# Fitting a minibinder to a bacterial DNA-binding protein

The surface this binder covers joins short helices, neighbouring strands and connecting loops, and mixes hydrophobic side chains with exposed backbone. It belongs to a DNA-binding protein from Bacillota, possibly just one domain of it.

Target sequence: MQKIKVCNSLAKIRKSKGYTQIQLSELTGISQQYISSVERGIIVPTIQRAIQLAEVLGECYGNIFYKCIKG

Starting binder, a helical chain of 76 residues: SEEELAAAGLSDPRENRDLLLAMIELSQRASELKRSGSPGARREIRRMLRRARRRFRGPARRIYEAAHRDAMRRLQ

Modelled complex:
């Protein structure tokens, strides 16, 4: 059964900007554990956190987070 | 977490996910319309707001409206 989910390219984009998870954590104030959980798809970020991550990375949140279908 | 949703004005994780999906759709559609130079871009984005106002109430609606204003600015 296919389900609509929130997927992300956070790890890819973070690495392309030259940040480690710890560095991104320091810049955003979001815990490194939270960032890791989002990157791995374990949690969907809050809207506030999604926007914070996008702002620091200089990206629109819609370029980082996207709708996907998983089965 | 409930604290993070409360800070954003949402306490329900399902509502947070649904709103985020709607905001993603809005952002992606605005980008597509800008890239294509569509003459009806602003009208379509306004139509999306009208539909969202029927789906979301209170804090969720206000968050979507903020995202809509950002999308409209990108189309200028």
């Amino acid at each position: 059964m296919q389900k609509i989910k929130v997927c992300n390219s956070l790890a890819k984009i973070r690495k392309s900007k030259g940040y480690t998870q710890i560095q991104l954590s320091e810049l955003t104030g979001i815990s490194q554990q939270y960032i890791s959980s989002v990157e791995r798809g374990i949690i969907v970020p809050t809207i506030q956190r999604a926007i914070q991550l996008a702002e620091v990375l200089g990206e629109c949140y819609g370029n980082i987070f996207y709708k996907c279908i998983k089965g | 977490s409930e604290e993070e949703l409360a800070a954003a004005g949402l306490s329900d994780p399902r509502e947070n996910r649904d709103l985020l999906l709607a905001m993603i759709e809005l952002s992606q559609r605005a980008s597509e319309l800008k890239r294509s130079g569509s003459p009806g871009a602003r009208r379509e984005i306004r139509r999306m707001l009208r539909r969202a106002r029927r789906r979301f109430r209170g804090p969720a609606r206000r968050i979507y409206e903020a995202a809509h204003r950002d999308a409209m600015r990108r189309l200028q």

Every structure and binding effect here is computed, and none is measured. Each variant is made from the best design so far, the template, and compared with it. Replacements are always in the binder.

## The second helix and the target's helical face

Following Leu19 to Tyr and Met23 to Glu, how does the binder compare with the template? It is predicted to bind far worse. Both original residues rest against target Ile47, and Met23 also meets target Tyr61. The variant cannot be placed reliably, but a charge beside these hydrophobic groups is a plausible cost.

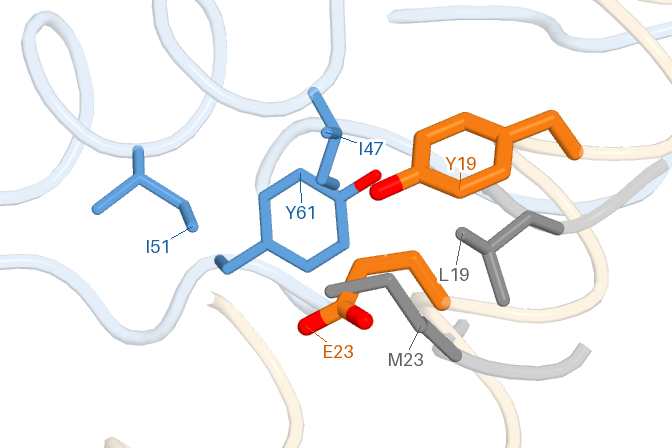
Met23 to Glu and Leu19 to Tyr by target Ile47, Ile51 and Tyr61, with old side chains gray, new ones orange and target residues blue. Dashes in these pictures mark polar contacts in a single prediction; the description keeps to bonds found in a majority of the models.

Does the variant with Glu4 to Trp, Met23 to Trp and Ile24 to Gly lose affinity? Yes, the predicted loss is large. Trp23 keeps methionine's partners and adds target Ile51, but Trp4 gives up a hydrogen bond to target Tyr34. Gly24, lacking a side chain, probably leaves a gap where isoleucine lay against target Phe65 and Tyr66.

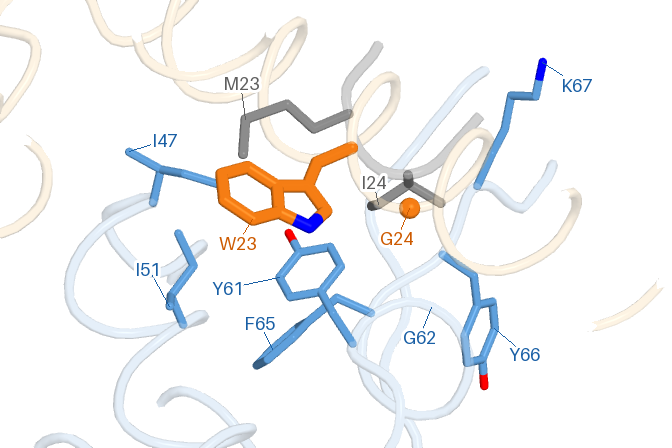
Met23 to Trp and Ile24 to Gly by target Ile47, Ile51, Tyr61, Phe65 and Tyr66.

Would you say that Asn16 to Trp with Gln28 to Leu improves or spoils binding? In the prediction it spoils it badly, leaving the binder's position uncertain. Asn16 hydrogen-bonds to the backbone of target Pro45 and Ile47, which a bulky indole is unlikely to reproduce. Gln28 only grazes the target, though its replacement may contribute.

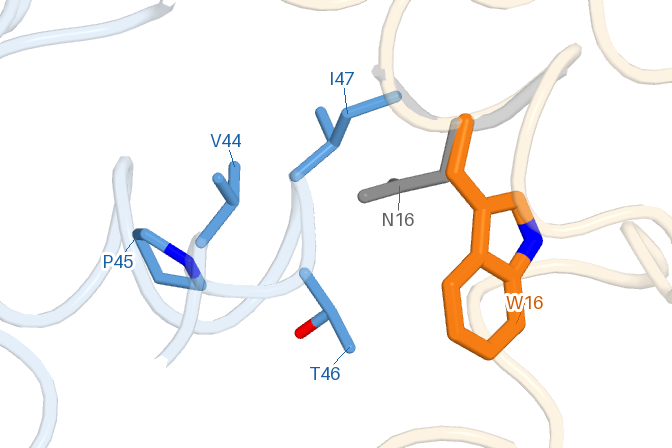
Asn16 to Trp by target Val44, Pro45, Thr46 and Ile47.

How do Ala8 to Gln, Met23 to Asp and Gln28 to Val change affinity? They are predicted to lower it sharply, again with no dependable placement. Ala8, in the first helix, and Gln28 hardly reach the target, so suspicion falls on another acid facing target Ile47 and Tyr61.

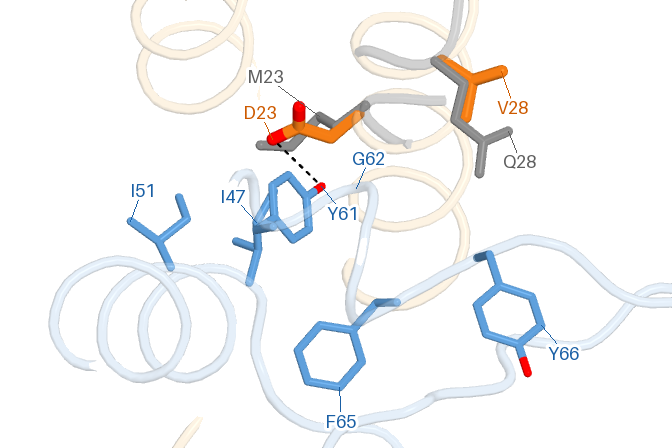
Met23 to Asp and Gln28 to Val by target Ile47, Tyr61, Gly62 and Phe65.

## The target's strands and the binder's first helix

After Arg17 to Glu and Gln28 to Asn, how does the binder compare? It is predicted to bind better, and becomes the template. Arg17 hydrogen-bonded to the backbone of target Ile4; Glu17 bonds to that of target Val6 and lies along it, Lys5 and Val44. The shorter Asn28 bonds to the backbone of target Gly62. Either replacement, or both, could explain the gain.

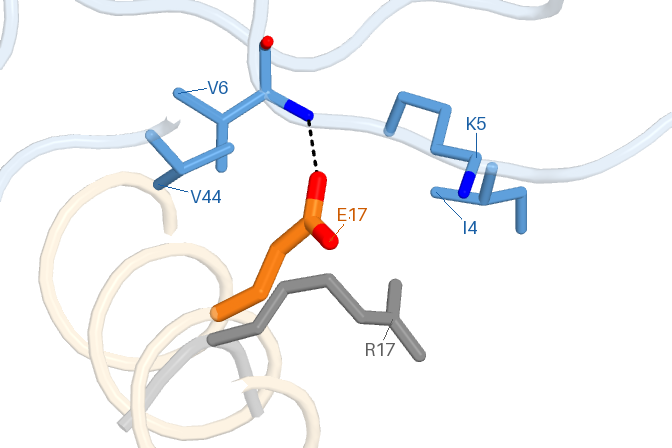
Arg17 to Glu by target Ile4, Lys5, Val6 and Val44.

Do Glu3 to Leu, Ser27 to Ala and Ser31 to Asp cost affinity? No, predicted affinity rises, and all three pass into the template. Glu3 had no lasting partner, whereas Leu3 covers target Ile51 and Tyr61, a likely hydrophobic gain. Ala27 keeps serine's contact with that tyrosine, and position 31 stays free. Binder Ser1 and Glu4 also gain hydrogen bonds to target Glu55 and Gln52, respectively.

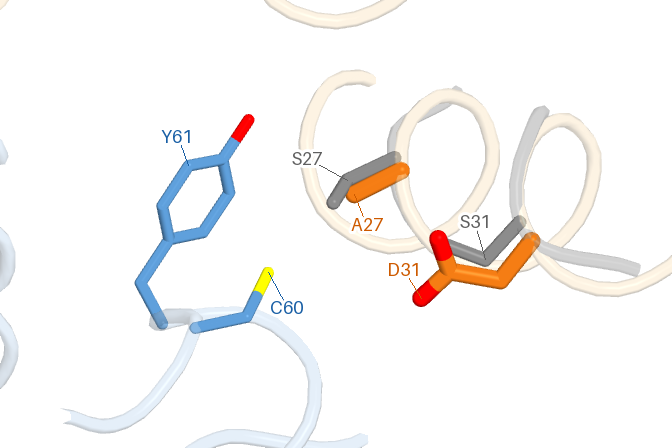
Ser27 to Ala and Ser31 to Asp by target Cys60 and Tyr61.

Do Leu3 to Tyr, Glu4 to Leu and Arg74 to Glu tend to help or harm? They harm predicted binding. Tyr3 retains target Ile51 but loses Tyr61, and Leu4 trades the bond to target Gln52 for contact with Gln48. In the fourth helix, Glu74 loses arginine's faint touch on target Cys60. Removing an acid near target Glu55 apparently does not compensate.

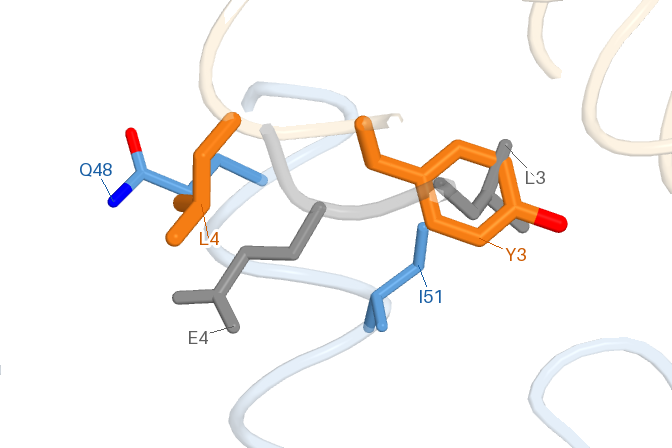
Glu4 to Leu and Leu3 to Tyr by target Gln48 and Ile51, with the old binder laid onto the new pose.

What do Glu4 to Ala and Leu21 to Phe do to affinity? They are expected to lower it greatly. Ala4 cannot keep the bond to target Gln52. Phe21 retains leucine's contacts with target Ile4, Val6 and Lys67 and adds Lys5, but binder Glu17 loses hold of target Val6. Perhaps the ring crowds this strand.

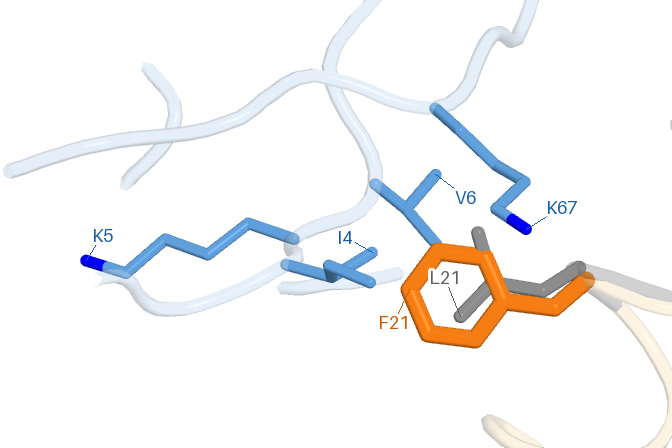
Leu21 to Phe by target Ile4, Lys5, Val6 and Lys67.

With Ala8 to Asn, Leu20 to Ile and Glu25 to Lys, where does the binder stand? Its predicted binding is far below the template's. Position 8 still skims target Gln48, and Ile20 keeps leucine's contacts with target Val6 and Ile47. Lys25, however, breaks a salt bridge with target Lys67 and may repel it. Isoleucine's different branching could also matter.

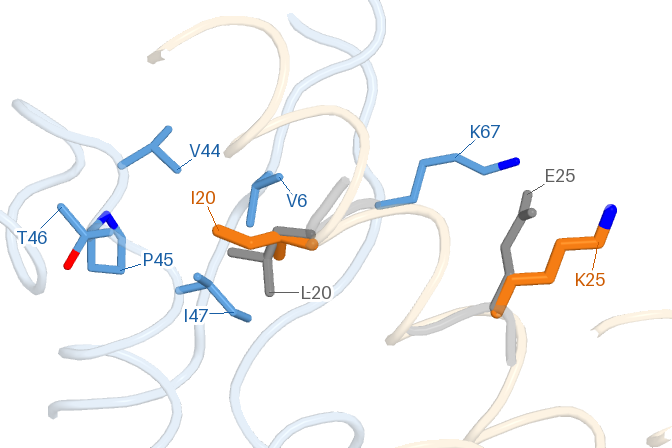
Leu20 to Ile and Glu25 to Lys by target Val6, Ile47 and Lys67.

## The rim of the interface

Does the Asp18 to Glu variant lose affinity? No, predicted affinity is about the same, and the template stays. Neither acid engages the target from this spot on the second helix, so the extra length probably matters little.

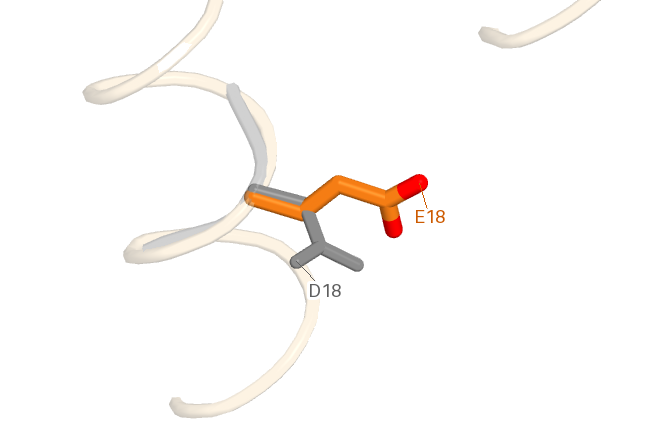
Asp18 to Glu, with no target residue close enough to be drawn.

Would you expect Ala67 to Leu to improve or spoil binding? It is predicted to weaken it. Both side chains only brush target Tyr61 from the fourth helix. Elsewhere, binder Leu3 leaves that tyrosine, and Ser1 and Glu4 lose their hydrogen bonds. The added bulk may nudge the first helix, though the local contacts offer no explanation.

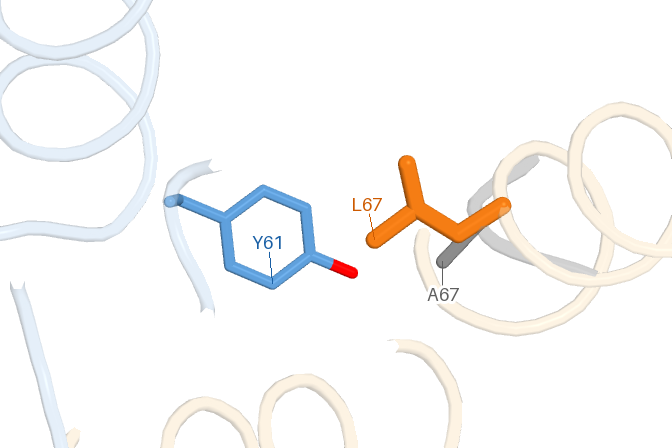
Ala67 to Leu by target Tyr61.

How does Glu2 to Leu change affinity? It raises predicted affinity, giving a new template. Glu2 had no regular partner, while Leu2 settles against target Ile51. Binder Ala6 gains target Ile47 and Gln48, and binder Leu20 gains target Ala50. The contacts lost with Leu67 vanish here too, so they seem dispensable when hydrophobic packing grows.

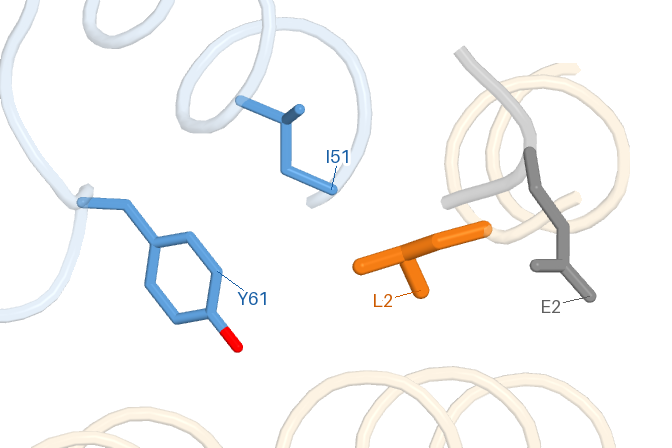
Glu2 to Leu by target Ile51 and Tyr61.

## The centre of the interface and its neighbours

Following Glu17 to Asn and Ile24 to Met, how does the binder compare? It is predicted to bind far worse. The shorter Asn17 keeps only target Val44, losing Lys5 and the backbone bond to Val6. Met24 retains isoleucine's contacts with target Gly62, Phe65 and Tyr66 and adds Val6, but binder Leu20 loses that valine. The weaker grip on the strand is a likely cause.

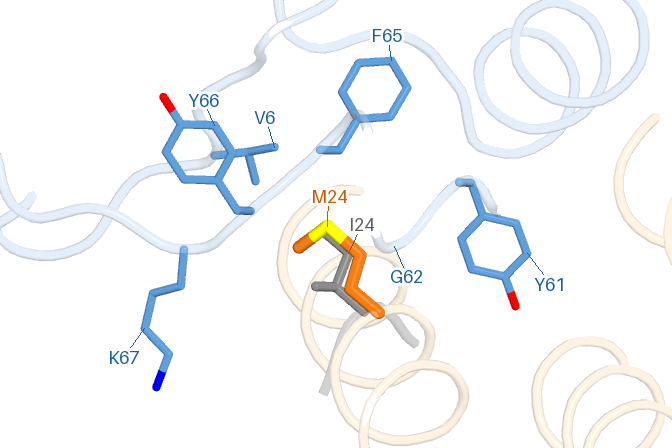
Ile24 to Met by target Val6, Gly62, Phe65 and Tyr66.

Is affinity lost with Glu17 to Met and Asn28 to Ser? Yes, the computed drop is large. Met17 still touches target Val6 and Val44 but loses the backbone bond, and Ser28 appears too short to keep asparagine's bond to target Gly62. Both anchors go together, so their shares are unknown.

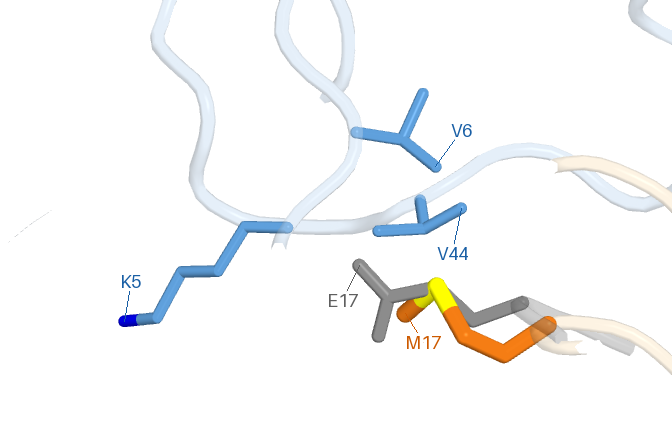
Glu17 to Met by target Lys5, Val6 and Val44.

Do Leu3 to Ile, Ala6 to Met and Leu20 to Ala improve or spoil binding? They spoil predicted binding severely, and no trustworthy arrangement emerges. Leu20 spans target Val6, Ile47 and Ala50, so alanine probably leaves a hollow. Met6 may be too large against target Ile47 and Gln48, and Ile3 may fit Gln48 and Ile51 less well than leucine.

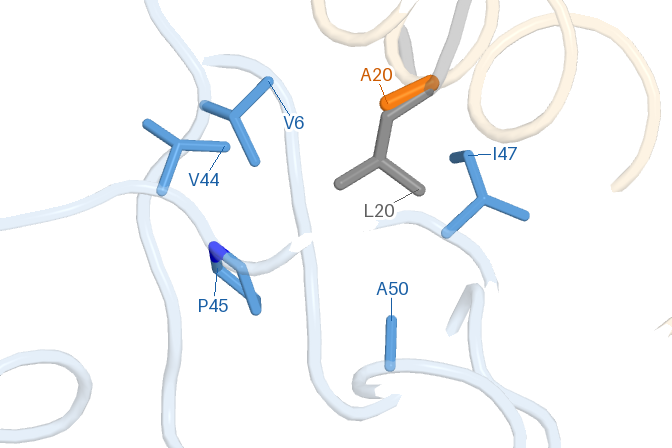
Leu20 to Ala by target Val6, Ile47 and Ala50.

How do Ala7 to Met and Ala27 to Ile affect affinity? They probably leave it about unchanged in the prediction, and neither is kept. Met7 firms up a light contact with target Gln48, and Ile27 adds target Cys60 to Tyr61. There seems to be room here, but no clear reward for filling it.

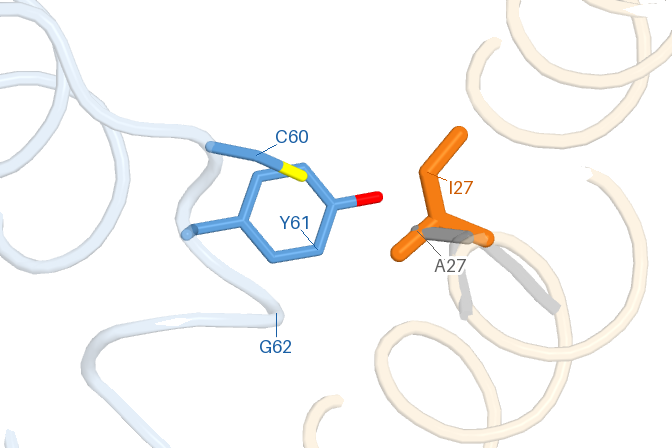
Ala27 to Ile by target Cys60, Tyr61 and Gly62.

After Leu20 to Ile and Ile24 to Met, how does the binder compare? Its modelled binding is far worse. Ile20 loses target Ala50, and Met24 exchanges target Phe65 for Lys67. Binder Glu25 regains its salt bridge, but Ala6 loses its contacts and Glu17 its backbone bond. Side-chain shape evidently matters here, beyond hydrophobicity.

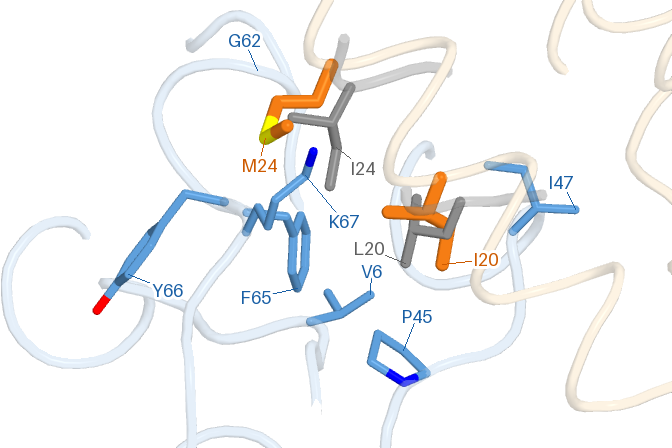
Ile24 to Met and Leu20 to Ile by target Val6, Ile47, Phe65, Tyr66 and Lys67.

Does the Leu21 to Tyr variant lose affinity? Yes, the predicted loss is large. Leucine nestles among target Ile4, Lys5, Val6 and Lys67, while tyrosine keeps only Lys67. Taken with the Phe21 variant, this suggests that an aromatic ring fits these strands poorly.

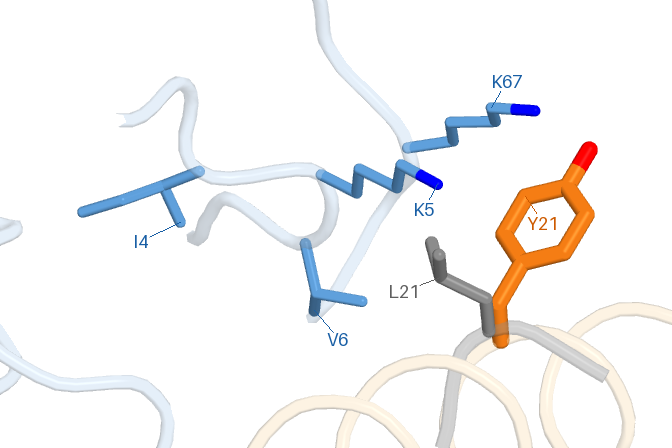
Leu21 to Tyr by target Ile4, Lys5, Val6 and Lys67.

## The whole interface

The best design carries Leu2, Leu3, Glu17, Ala27, Asn28 and Asp31. It is predicted to bind far better than the starting binder, with a confidently modelled interface.

Final binder: SLLELAAAGLSDPRENEDLLLAMIELANRADELKRSGSPGARREIRRMLRRARRRFRGPARRIYEAAHRDAMRRLQ

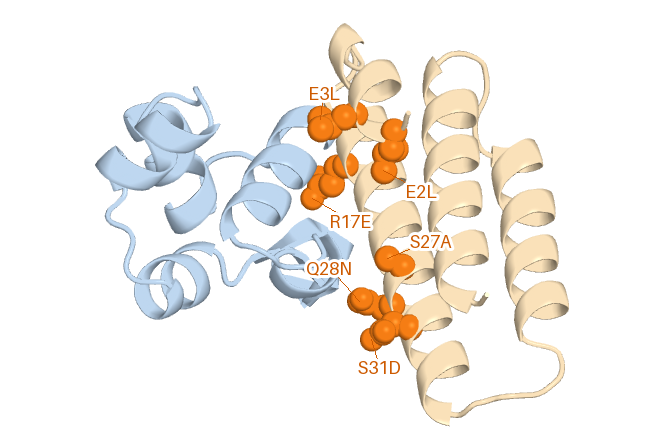
The final complex, with the target pale blue, the binder pale orange and side chains that differ from the start as orange spheres.

What does this target want? The predictions favor a hydrophobic stripe on the binder's second helix: Leu19, Leu20 and Met23 around target Ile47, Leu21 on the strands, and Ile24 against target Phe65 and Tyr66. Leucines at binder positions 2 and 3 extend it over target Ile51, with a small Ala6 nearby. Around it, they favor polar residues that reach target backbone: Asn16 at Pro45 and Ile47, Glu17 at Val6, and Asn28 at Gly62.

They argue against tyrosine at binder position 21 and extra bulk at 67. Less certainly, since these replacements came with others, they disfavor phenylalanine at 21, acids at 23, lysine at 25, loss of the backbone anchors, and shrinking or reshaping positions 20 and 24.